# Minibinder substitutions against Burkholderia LptE

The target is the LPS assembly lipoprotein LptE from the Burkholderia cepacia complex.

Target sequence: MTKEGRRFLTRALALAGIAISLSACGFKLRGQQNYVFKQLTIVGAEPSLAIRIKRFVEAGSDTRIVETIEDADAVLRISESRNQSVLARNSKSKNGTVQEYQLDYTMEYALTSADGTLLIAPSAIVLNRGMLYNTKYQAAKELEASLLYSNMQDDAASQIMRRFSTVHSLRPAPTEVQPSIAPLGPPAPPF

Starting binder sequence: DDEDELEEELIEALAQFLIFLAFESLELFSAFVNLLQEEMDDEDDEFFDKVMKKALHLFKEMKEEGYIVSEDELIYYWKKAIKILEEMEEEEQ

Predicted starting complex, target first:
Amino acid sequence: MTKEGRRFLTRALALAGIAISLSACGFKLRGQQNYVFKQLTIVGAEPSLAIRIKRFVEAGSDTRIVETIEDADAVLRISESRNQSVLARNSKSKNGTVQEYQLDYTMEYALTSADGTLLIAPSAIVLNRGMLYNTKYQAAKELEASLLYSNMQDDAASQIMRRFSTVHSLRPAPTEVQPSIAPLGPPAPPF
Amino acid sequence: DDEDELEEELIEALAQFLIFLAFESLELFSAFVNLLQEEMDDEDDEFFDKVMKKALHLFKEMKEEGYIVSEDELIYYWKKAIKILEEMEEEEQ
């Protein structure tokens, strides 16, 4: 690493420290929320996402994640899809070509009681993030894409978990079932 | 040599810092990485690539375990990276 690179990195870290201090205004606390279902099973999520949802739910509520539908009060069914596209091709970097990408993430979900009664109708969350990378930095491109997809997974999970608190009965009347939300893209499958 | 050892310690500290920064604020992570990519010269490309490869490896391990990270980890590695940079400058004086 060059001497000028080290000096620049020191200045960049100093700026980062100031930015962190300004944005870190308190503990990121998720309040305790208790749901009508106490034993939840998750079907269809990739393993790493299922683990994170388990930790989020169990840290923020008295609900526990169980391995099988037979042990569950409610079933969360998830289907995920990803897409990556190029937005712009021109570069302005002194160190190479800068490329802009759009990462698309779709999470489709539904919540039912253990007997199959609908609690939250089939819904979809469509998220996207842009990223800007120098094309000669493949590891940096891979890392930011991985982080952005993980962030979108957690964002989608957080949105689903906020809907959990709107469910007030394991046997809702048809008008009490939480409605389908599918803001963009093709219609969500019923599962 | 001695500078190579400090540089490897810096790579690891900076990779840790980047990952904890990303968990704290993906917006700050993206801004910081974009700043480095746009402003660092070609001579530092290998260093930057090593940092990003180390960070990617660390991220994959942490993701599989679903770690919840604290602000203390972010500050610790921020300080460690700065300390190593200061040691490298002092050895050249």

All structures and binding changes here are computed predictions, and none has been checked by measurement.

## 1. E39D + F47V + M52F

Against the starting design, our first incumbent, the predicted binding outcome for E39D + F47V + M52F is a wash. Binder Asp39 trades a backbone hydrogen bond to target Lys94 for a salt bridge. In helix 3, the smaller Val47 keeps target Met1 but loses Leu9, while Phe52 adds target Tyr137 to its alanine neighbours, Ala139 and Ala140. These changes may offset one another, and the incumbent stays.

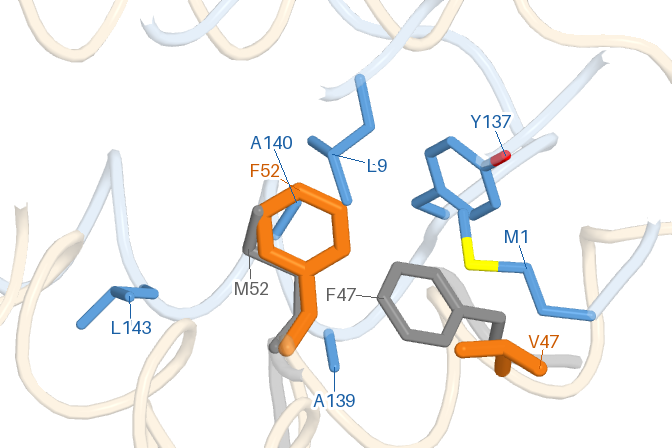
M52F and F47V near target Met1, Leu9, Tyr137, Ala139 and Ala140, with old side chains gray, new ones orange and target residues blue. Throughout, dashed lines are the polar contacts of just the one model drawn; the description keeps to bonds found in a majority of the models.

## 2. I19W + L28Y + D44H

Quick pass on I19W + L28Y + D44H: predicted to hurt binding badly. Binder Trp19 finds no lasting partner, where isoleucine grazed target Leu143. His44 retains the loop's hydrogen bonds to target Thr2 but leans toward Met1. In helix 2, Tyr28 touches target Ala19 and Ser23 and gives up Ile20. Losing that hydrophobic pairing is a plausible cost, though the substitutions cannot be separated.

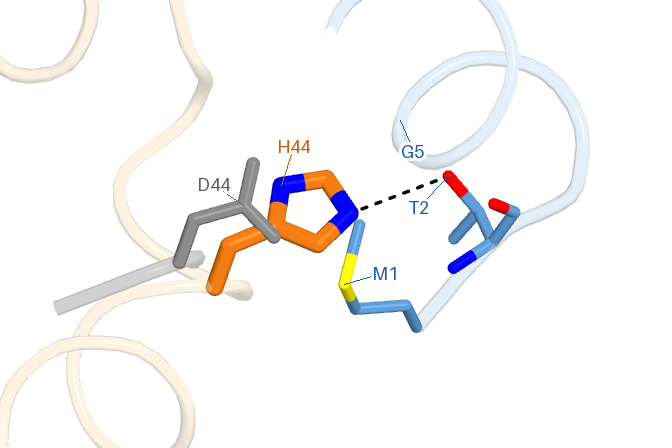
D44H beside target Met1, Thr2 and Gly5.

## 3. E7I + F29V + E43D

With E7I + F29V + E43D in place, modelled binding is much weaker than for the incumbent. Binder Phe29 lies across target Leu143, Glu144 and Leu147, whereas valine only brushes Leu147, probably leaving that patch poorly covered. Binder Ile7 also cannot make glutamate's hydrogen bond to the target Met1 backbone. Asp43 keeps the contact with target Thr2.

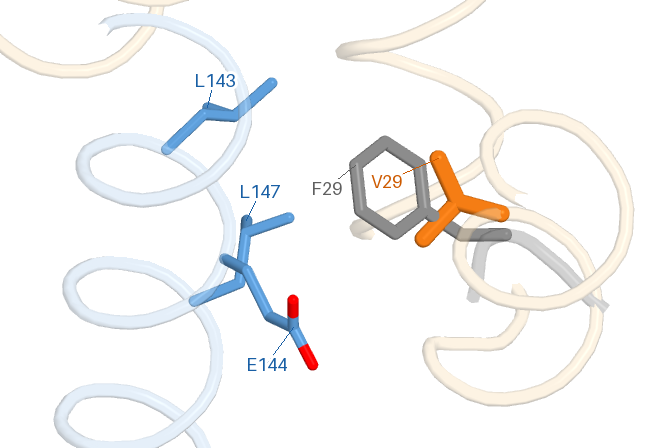
F29V facing target Leu143, Glu144 and Leu147.

## 4. D44E + A55E

With D44E + A55E, the design likely ranks far below the incumbent as a binder. The complex cannot be modelled reliably, so there are no new contacts to read. In the incumbent, binder Asp44 hydrogen-bonds to target Thr2, and Ala55 in helix 3 just reaches target Leu143. A longer side chain could upset the first arrangement, and a charge beside leucine could spoil the second, but both are guesses.

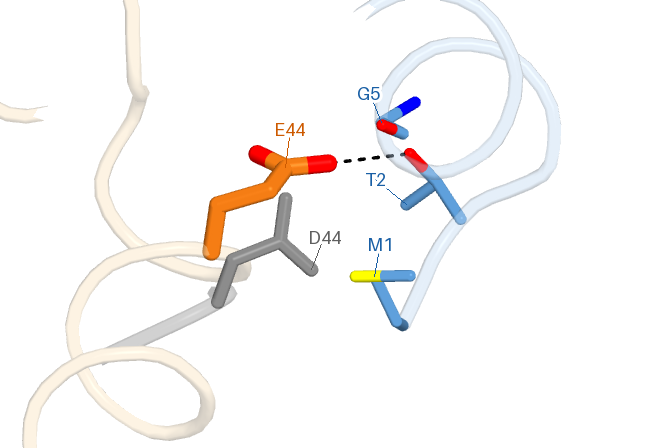
D44E with target Met1, Thr2 and Gly5.

## 5. L26T + L28M + E39Q

The computed binding outcome for L26T + L28M + E39Q, relative to the incumbent, is a wash. Binder Thr26 loses target Leu147 but keeps Leu148 and Asn151. Met28, flexible and hydrophobic, covers target Ala19 and Ile20 as leucine does. Gln39 stays against target Phe8 without the backbone hydrogen bond to Lys94. Most of helix 2's packing survives, which may explain the tolerance. Nothing is carried forward.

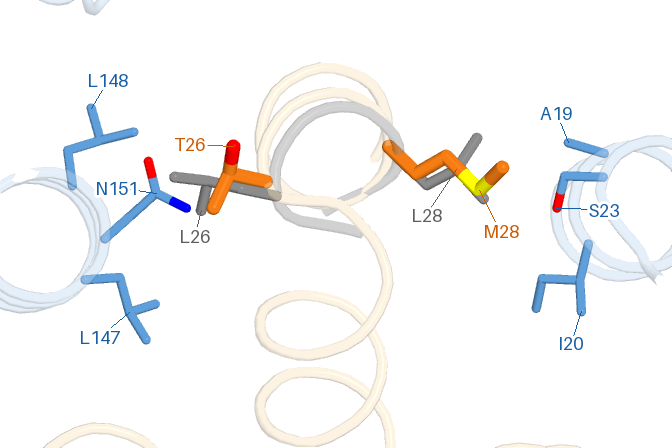
L28M and L26T near target Ala19, Ile20, Leu147, Leu148 and Asn151.

## 6. L14F + L35Y

Quick pass on L14F + L35Y: predicted to help binding. Binder Phe14, in helix 1, meets the same target Leu9 and Leu13 with a larger side chain. Tyr35, in helix 2, extends from target Phe8 to Ala12 and Leu15. The rings plausibly cover more of the target's hydrophobic N-terminal helix, even though binder Phe32 slips off Leu13 and binder Leu36 off Leu9. Both substitutions enter the new incumbent.

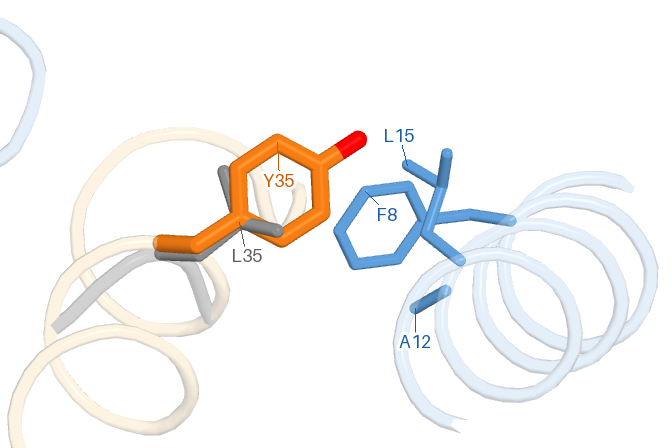
L35Y alongside target Phe8, Ala12 and Leu15.

## 7. Q37M + D41P

With Q37M + D41P in place, predicted binding is about the same as for the incumbent. Binder Met37 gives up glutamine's hydrogen bond to the target Asn134 backbone, keeps Tyr137 and adds Tyr133. In the following loop, Pro41 removes a negative charge near target Glu4 and nestles against Glu4, Gly5 and Phe8. These attractive-looking contacts bring no net gain, so neither substitution is kept.

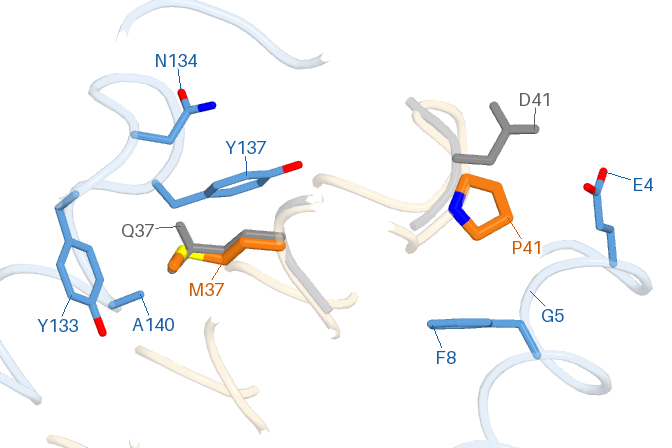
Q37M and D41P among target Glu4, Gly5, Phe8, Tyr133, Asn134 and Tyr137.

## 8. L36W + E89A + E92D

With L36W + E89A + E92D, the design is predicted to rank above the incumbent as a binder. Binder Trp36 spans target Phe8 and Leu9, where leucine reaches only Phe8, and binder Phe32 regains target Leu13. In helix 4, position 89 has no stable target contact either way, and Asp92 preserves the salt bridge to target Arg6. The large indole is the most visible explanation, though it is not tested alone. All three join the incumbent.

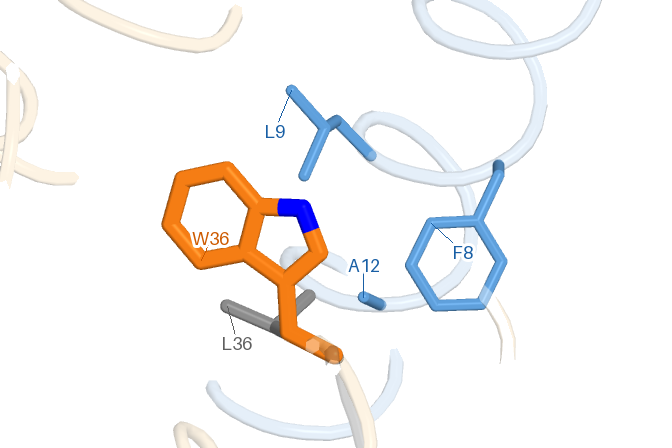
L36W next to target Phe8, Leu9 and Ala12.

## 9. Q37M + E65K + W78Q

The predicted binding outcome for Q37M + E65K + W78Q, compared with the incumbent, is a loss. Binder Met37 keeps its contacts, and Lys65 retains the backbone hydrogen bond to target Arg55, although it brings like charges together. Gln78 in helix 4 still hydrogen-bonds to the target Leu13 backbone but lacks tryptophan's packing against Leu13 and Gly17. This suggests the ring contributes beyond its hydrogen bond.

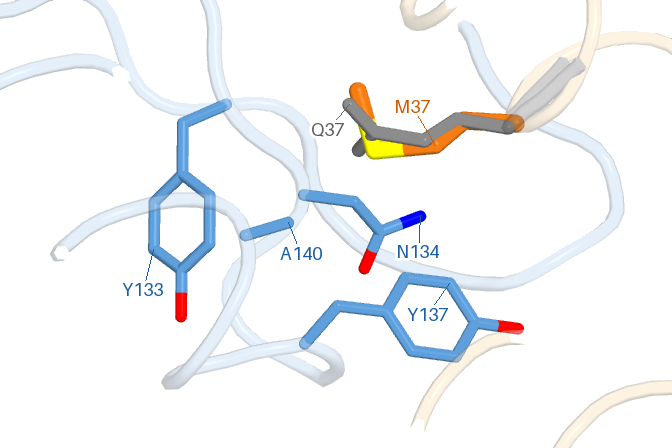
Q37M with target Tyr133, Asn134, Tyr137 and Ala140.

## 10. L28V + M52V

Quick pass on L28V + M52V: a large predicted drop in binding. Binder Val28 loses target Ile20, as Tyr28 does in variant 2. Val52 keeps target Ala139 and Ala140 and even adds Leu143, while the salt bridge from binder Lys63 to target Glu46 disappears. Valine is short and β-branched, so it may both underfill these sites and destabilize the binder's helices.

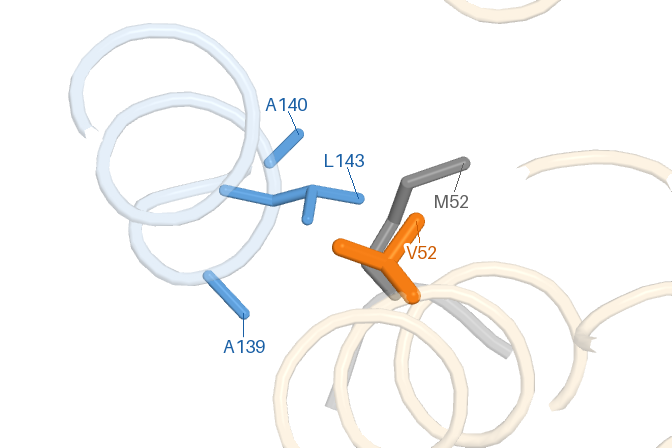
M52V opposite target Ala139, Ala140 and Leu143.

## 11. Q37M + L56M + F59A

With Q37M + L56M + F59A in place, computed binding is far weaker than for the incumbent. Binder Met37 and Met56 keep their partners, the latter target Glu142 and Leu143. Ala59, however, makes only glancing contact where phenylalanine rests on target Ser146 and Leu147, and binder Lys60 loses its salt bridge to target Glu142. A gap beneath helix 3 is the likeliest cause.

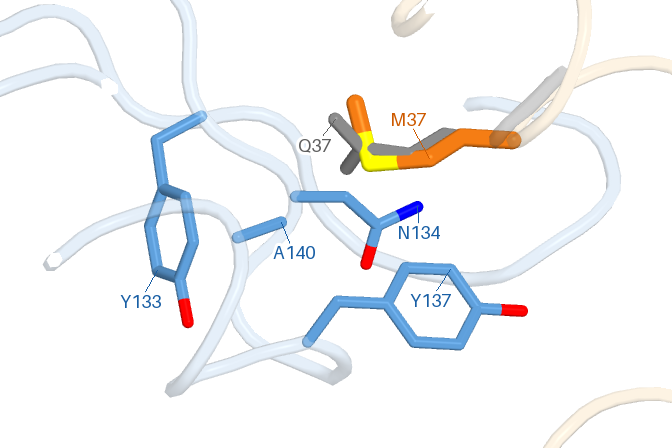
Q37M near target Tyr133, Asn134, Tyr137 and Ala140.

## 12. E24N + Q37M + M52A

With E24N + Q37M + M52A, the design is expected to bind far less well than the incumbent. Binder Asn24 loses only a marginal contact with target Ser23, and Met37 adds target Lys141. Ala52 still meets target Ala139 and Ala140, but with much less bulk, and the salt bridge from binder Lys60 to target Glu142 goes again. Since phenylalanine is tolerated in variant 1, position 52 may need a large side chain.

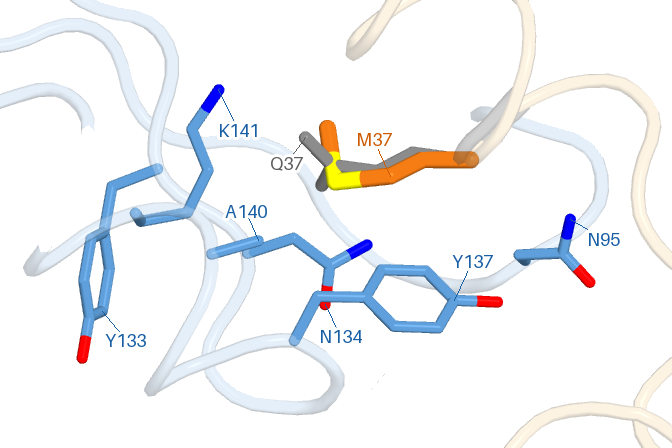
Q37M among target Asn95, Tyr133, Tyr137 and Lys141.

## 13. L10Y + K53W + F59R

Measured against the incumbent's prediction, the modelled binding outcome for L10Y + K53W + F59R is a loss. Binder Tyr10 makes no stable target contact, and Trp53 settles against target Ala139. Arg59 lies along target Leu143 and Leu147 and hydrogen-bonds to Ser146 and Ser150, so it may replace phenylalanine better than alanine does. Meanwhile, binder Glu3 and Glu7 lose their links to target Arg6 and Met1, so the cost could also lie in helix 1.

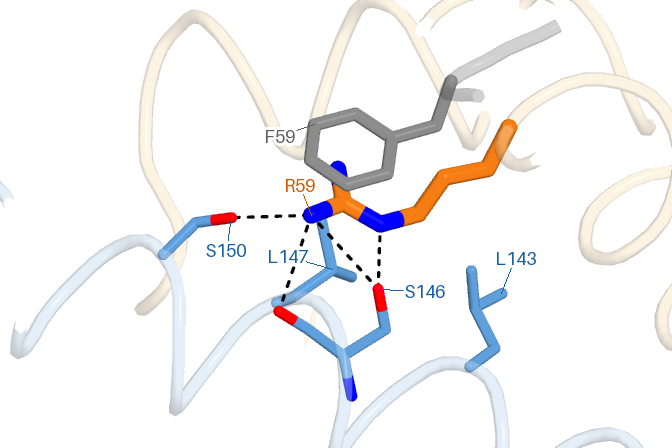
F59R against target Leu143, Ser146, Leu147 and Ser150.

## 14. W36V + Q37M

Quick pass on W36V + Q37M: predicted to hurt binding. Binder Val36 retains target Phe8 but cannot reach Leu9, while Met37 keeps its contacts with target Asn95 and Tyr137. Q37M is tolerated in variant 7, so the missing tryptophan is the stronger suspect. That fits the idea from variant 8 that bulk pays at this position.

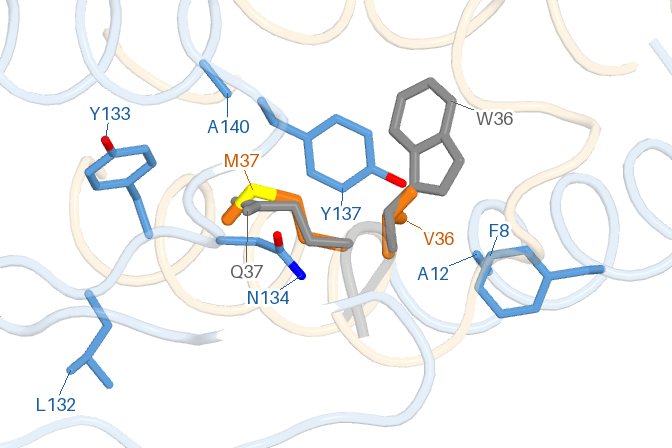
W36V and Q37M near target Phe8, Ala12, Tyr133 and Tyr137.

## 15. D49N + M52A

With D49N + M52A in place, predicted binding is much weaker than for the incumbent. Binder position 49 only skims the target, before and after. Ala52 again keeps its alanine partners, yet binder Phe32 loses target Leu13 and Ala16, and binder Tyr35 loses target Ala12. Shrinking Met52 may shift how the helices sit together, an effect its own contacts would not reveal.

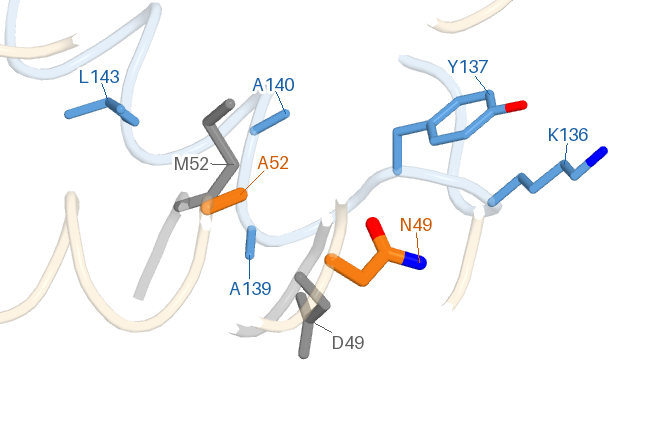
M52A and D49N beside target Lys136, Tyr137, Ala139 and Ala140.

## 16. D49N + E71R

With D49N + E71R, the design likely ranks alongside the incumbent as a binder. Binder Arg71 in helix 4 reaches target Ile20 and Ala24 and hydrogen-bonds to the Ile20 backbone, where glutamate has no lasting contact. Asn49 remains peripheral. Its tolerance here points to M52A as the main problem in variant 15, unless Arg71 is masking a cost. The incumbent stands.

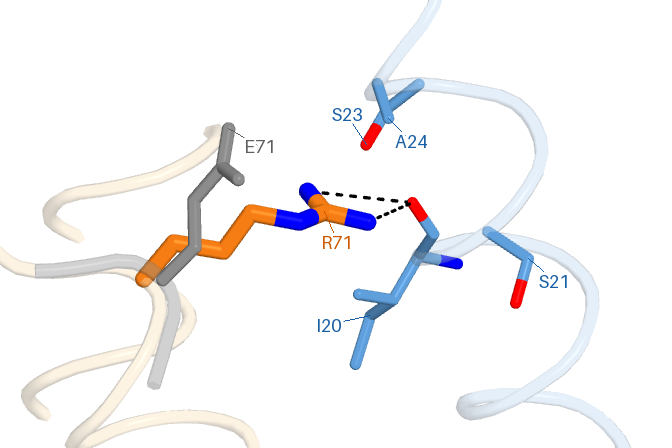
E71R near target Ile20, Ser21, Ser23 and Ala24.

## 17. L21I + G66H

The computed binding outcome for L21I + G66H, relative to the incumbent, is a large loss. Binder Ile21 keeps target Ile20. His66 touches target Ile51, but the backbone hydrogen bonds from binder positions 65 and 66 to target Arg55 both vanish. Glycine may permit a loop shape that histidine resists, although the newly branched side chain in helix 1 could contribute too.

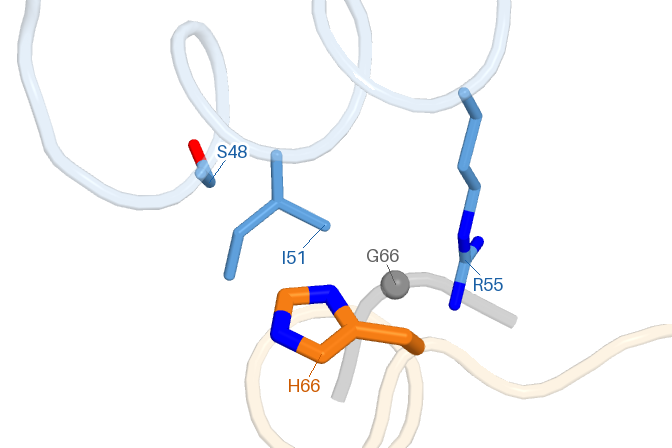
G66H with target Ser48, Ile51 and Arg55.

## 18. L28M + D42S + A55V

Quick pass on L28M + D42S + A55V: predicted to weaken binding sharply. Binder Met28 keeps target Ala19 and Ile20 and is tolerated in variant 5, so suspicion falls elsewhere. Ser42 forfeits the loop's salt bridge to target Lys136. Val55 presses against target Leu143, while binder Phe29 loses target Glu144, which could reflect crowding. The drop with A55E in variant 4 is also consistent with limited room here.

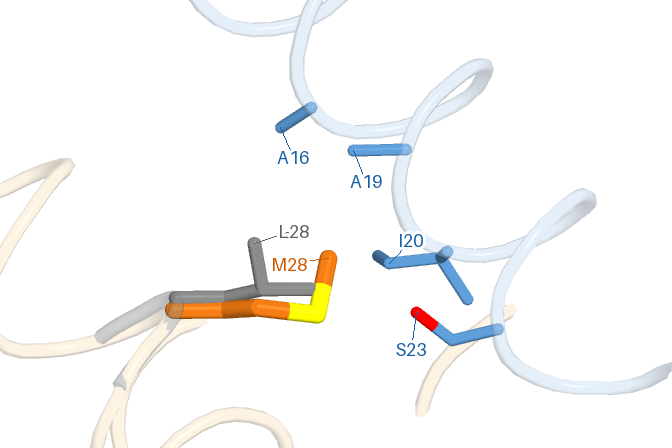
L28M facing target Ala16, Ala19, Ile20 and Ser23.

## The final design and what this target wants

The best design is variant 8, carrying L14F + L35Y + L36W + E89A + E92D. It is predicted to bind better than the starting design, with a confidently modelled interface.

Final binder sequence: DDEDELEEELIEAFAQFLIFLAFESLELFSAFVNYWQEEMDDEDDEFFDKVMKKALHLFKEMKEEGYIVSEDELIYYWKKAIKILEEMAEEDQ

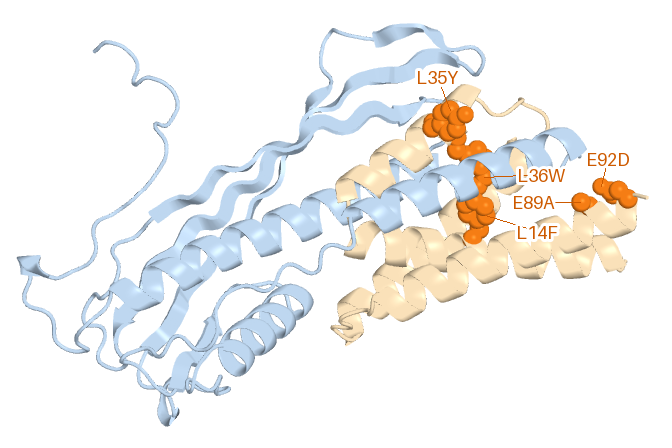
The final complex, with the target pale blue, the binder pale orange and side chains that differ from the start as orange spheres.

The predictions favor broad hydrophobic coverage of the target's N-terminal helix, from Phe8 to Ile20. Both gains add aromatics there, and binder Phe14, Phe32, Tyr35, Trp36 and Trp78 all lie against it. Binder position 28 appears to need leucine or methionine to reach target Ile20.

On the target helix around Leu143 and Leu147, the models favor keeping binder Phe29 and Phe59, a large hydrophobe at 52 and a small alanine at 55. At the edges, they support retaining binder Asp42 by target Lys136, Asp44 by target Thr2 and Gly66 by target Arg55.

Avoid shrinking the large hydrophobic side chains, especially to valine or alanine, and do not count on extra peripheral contacts such as those of binder Pro41 or Arg71 to raise predicted affinity. Because every variant combines substitutions, these preferences remain inferences, with the best support at binder positions 28, 36 and 52.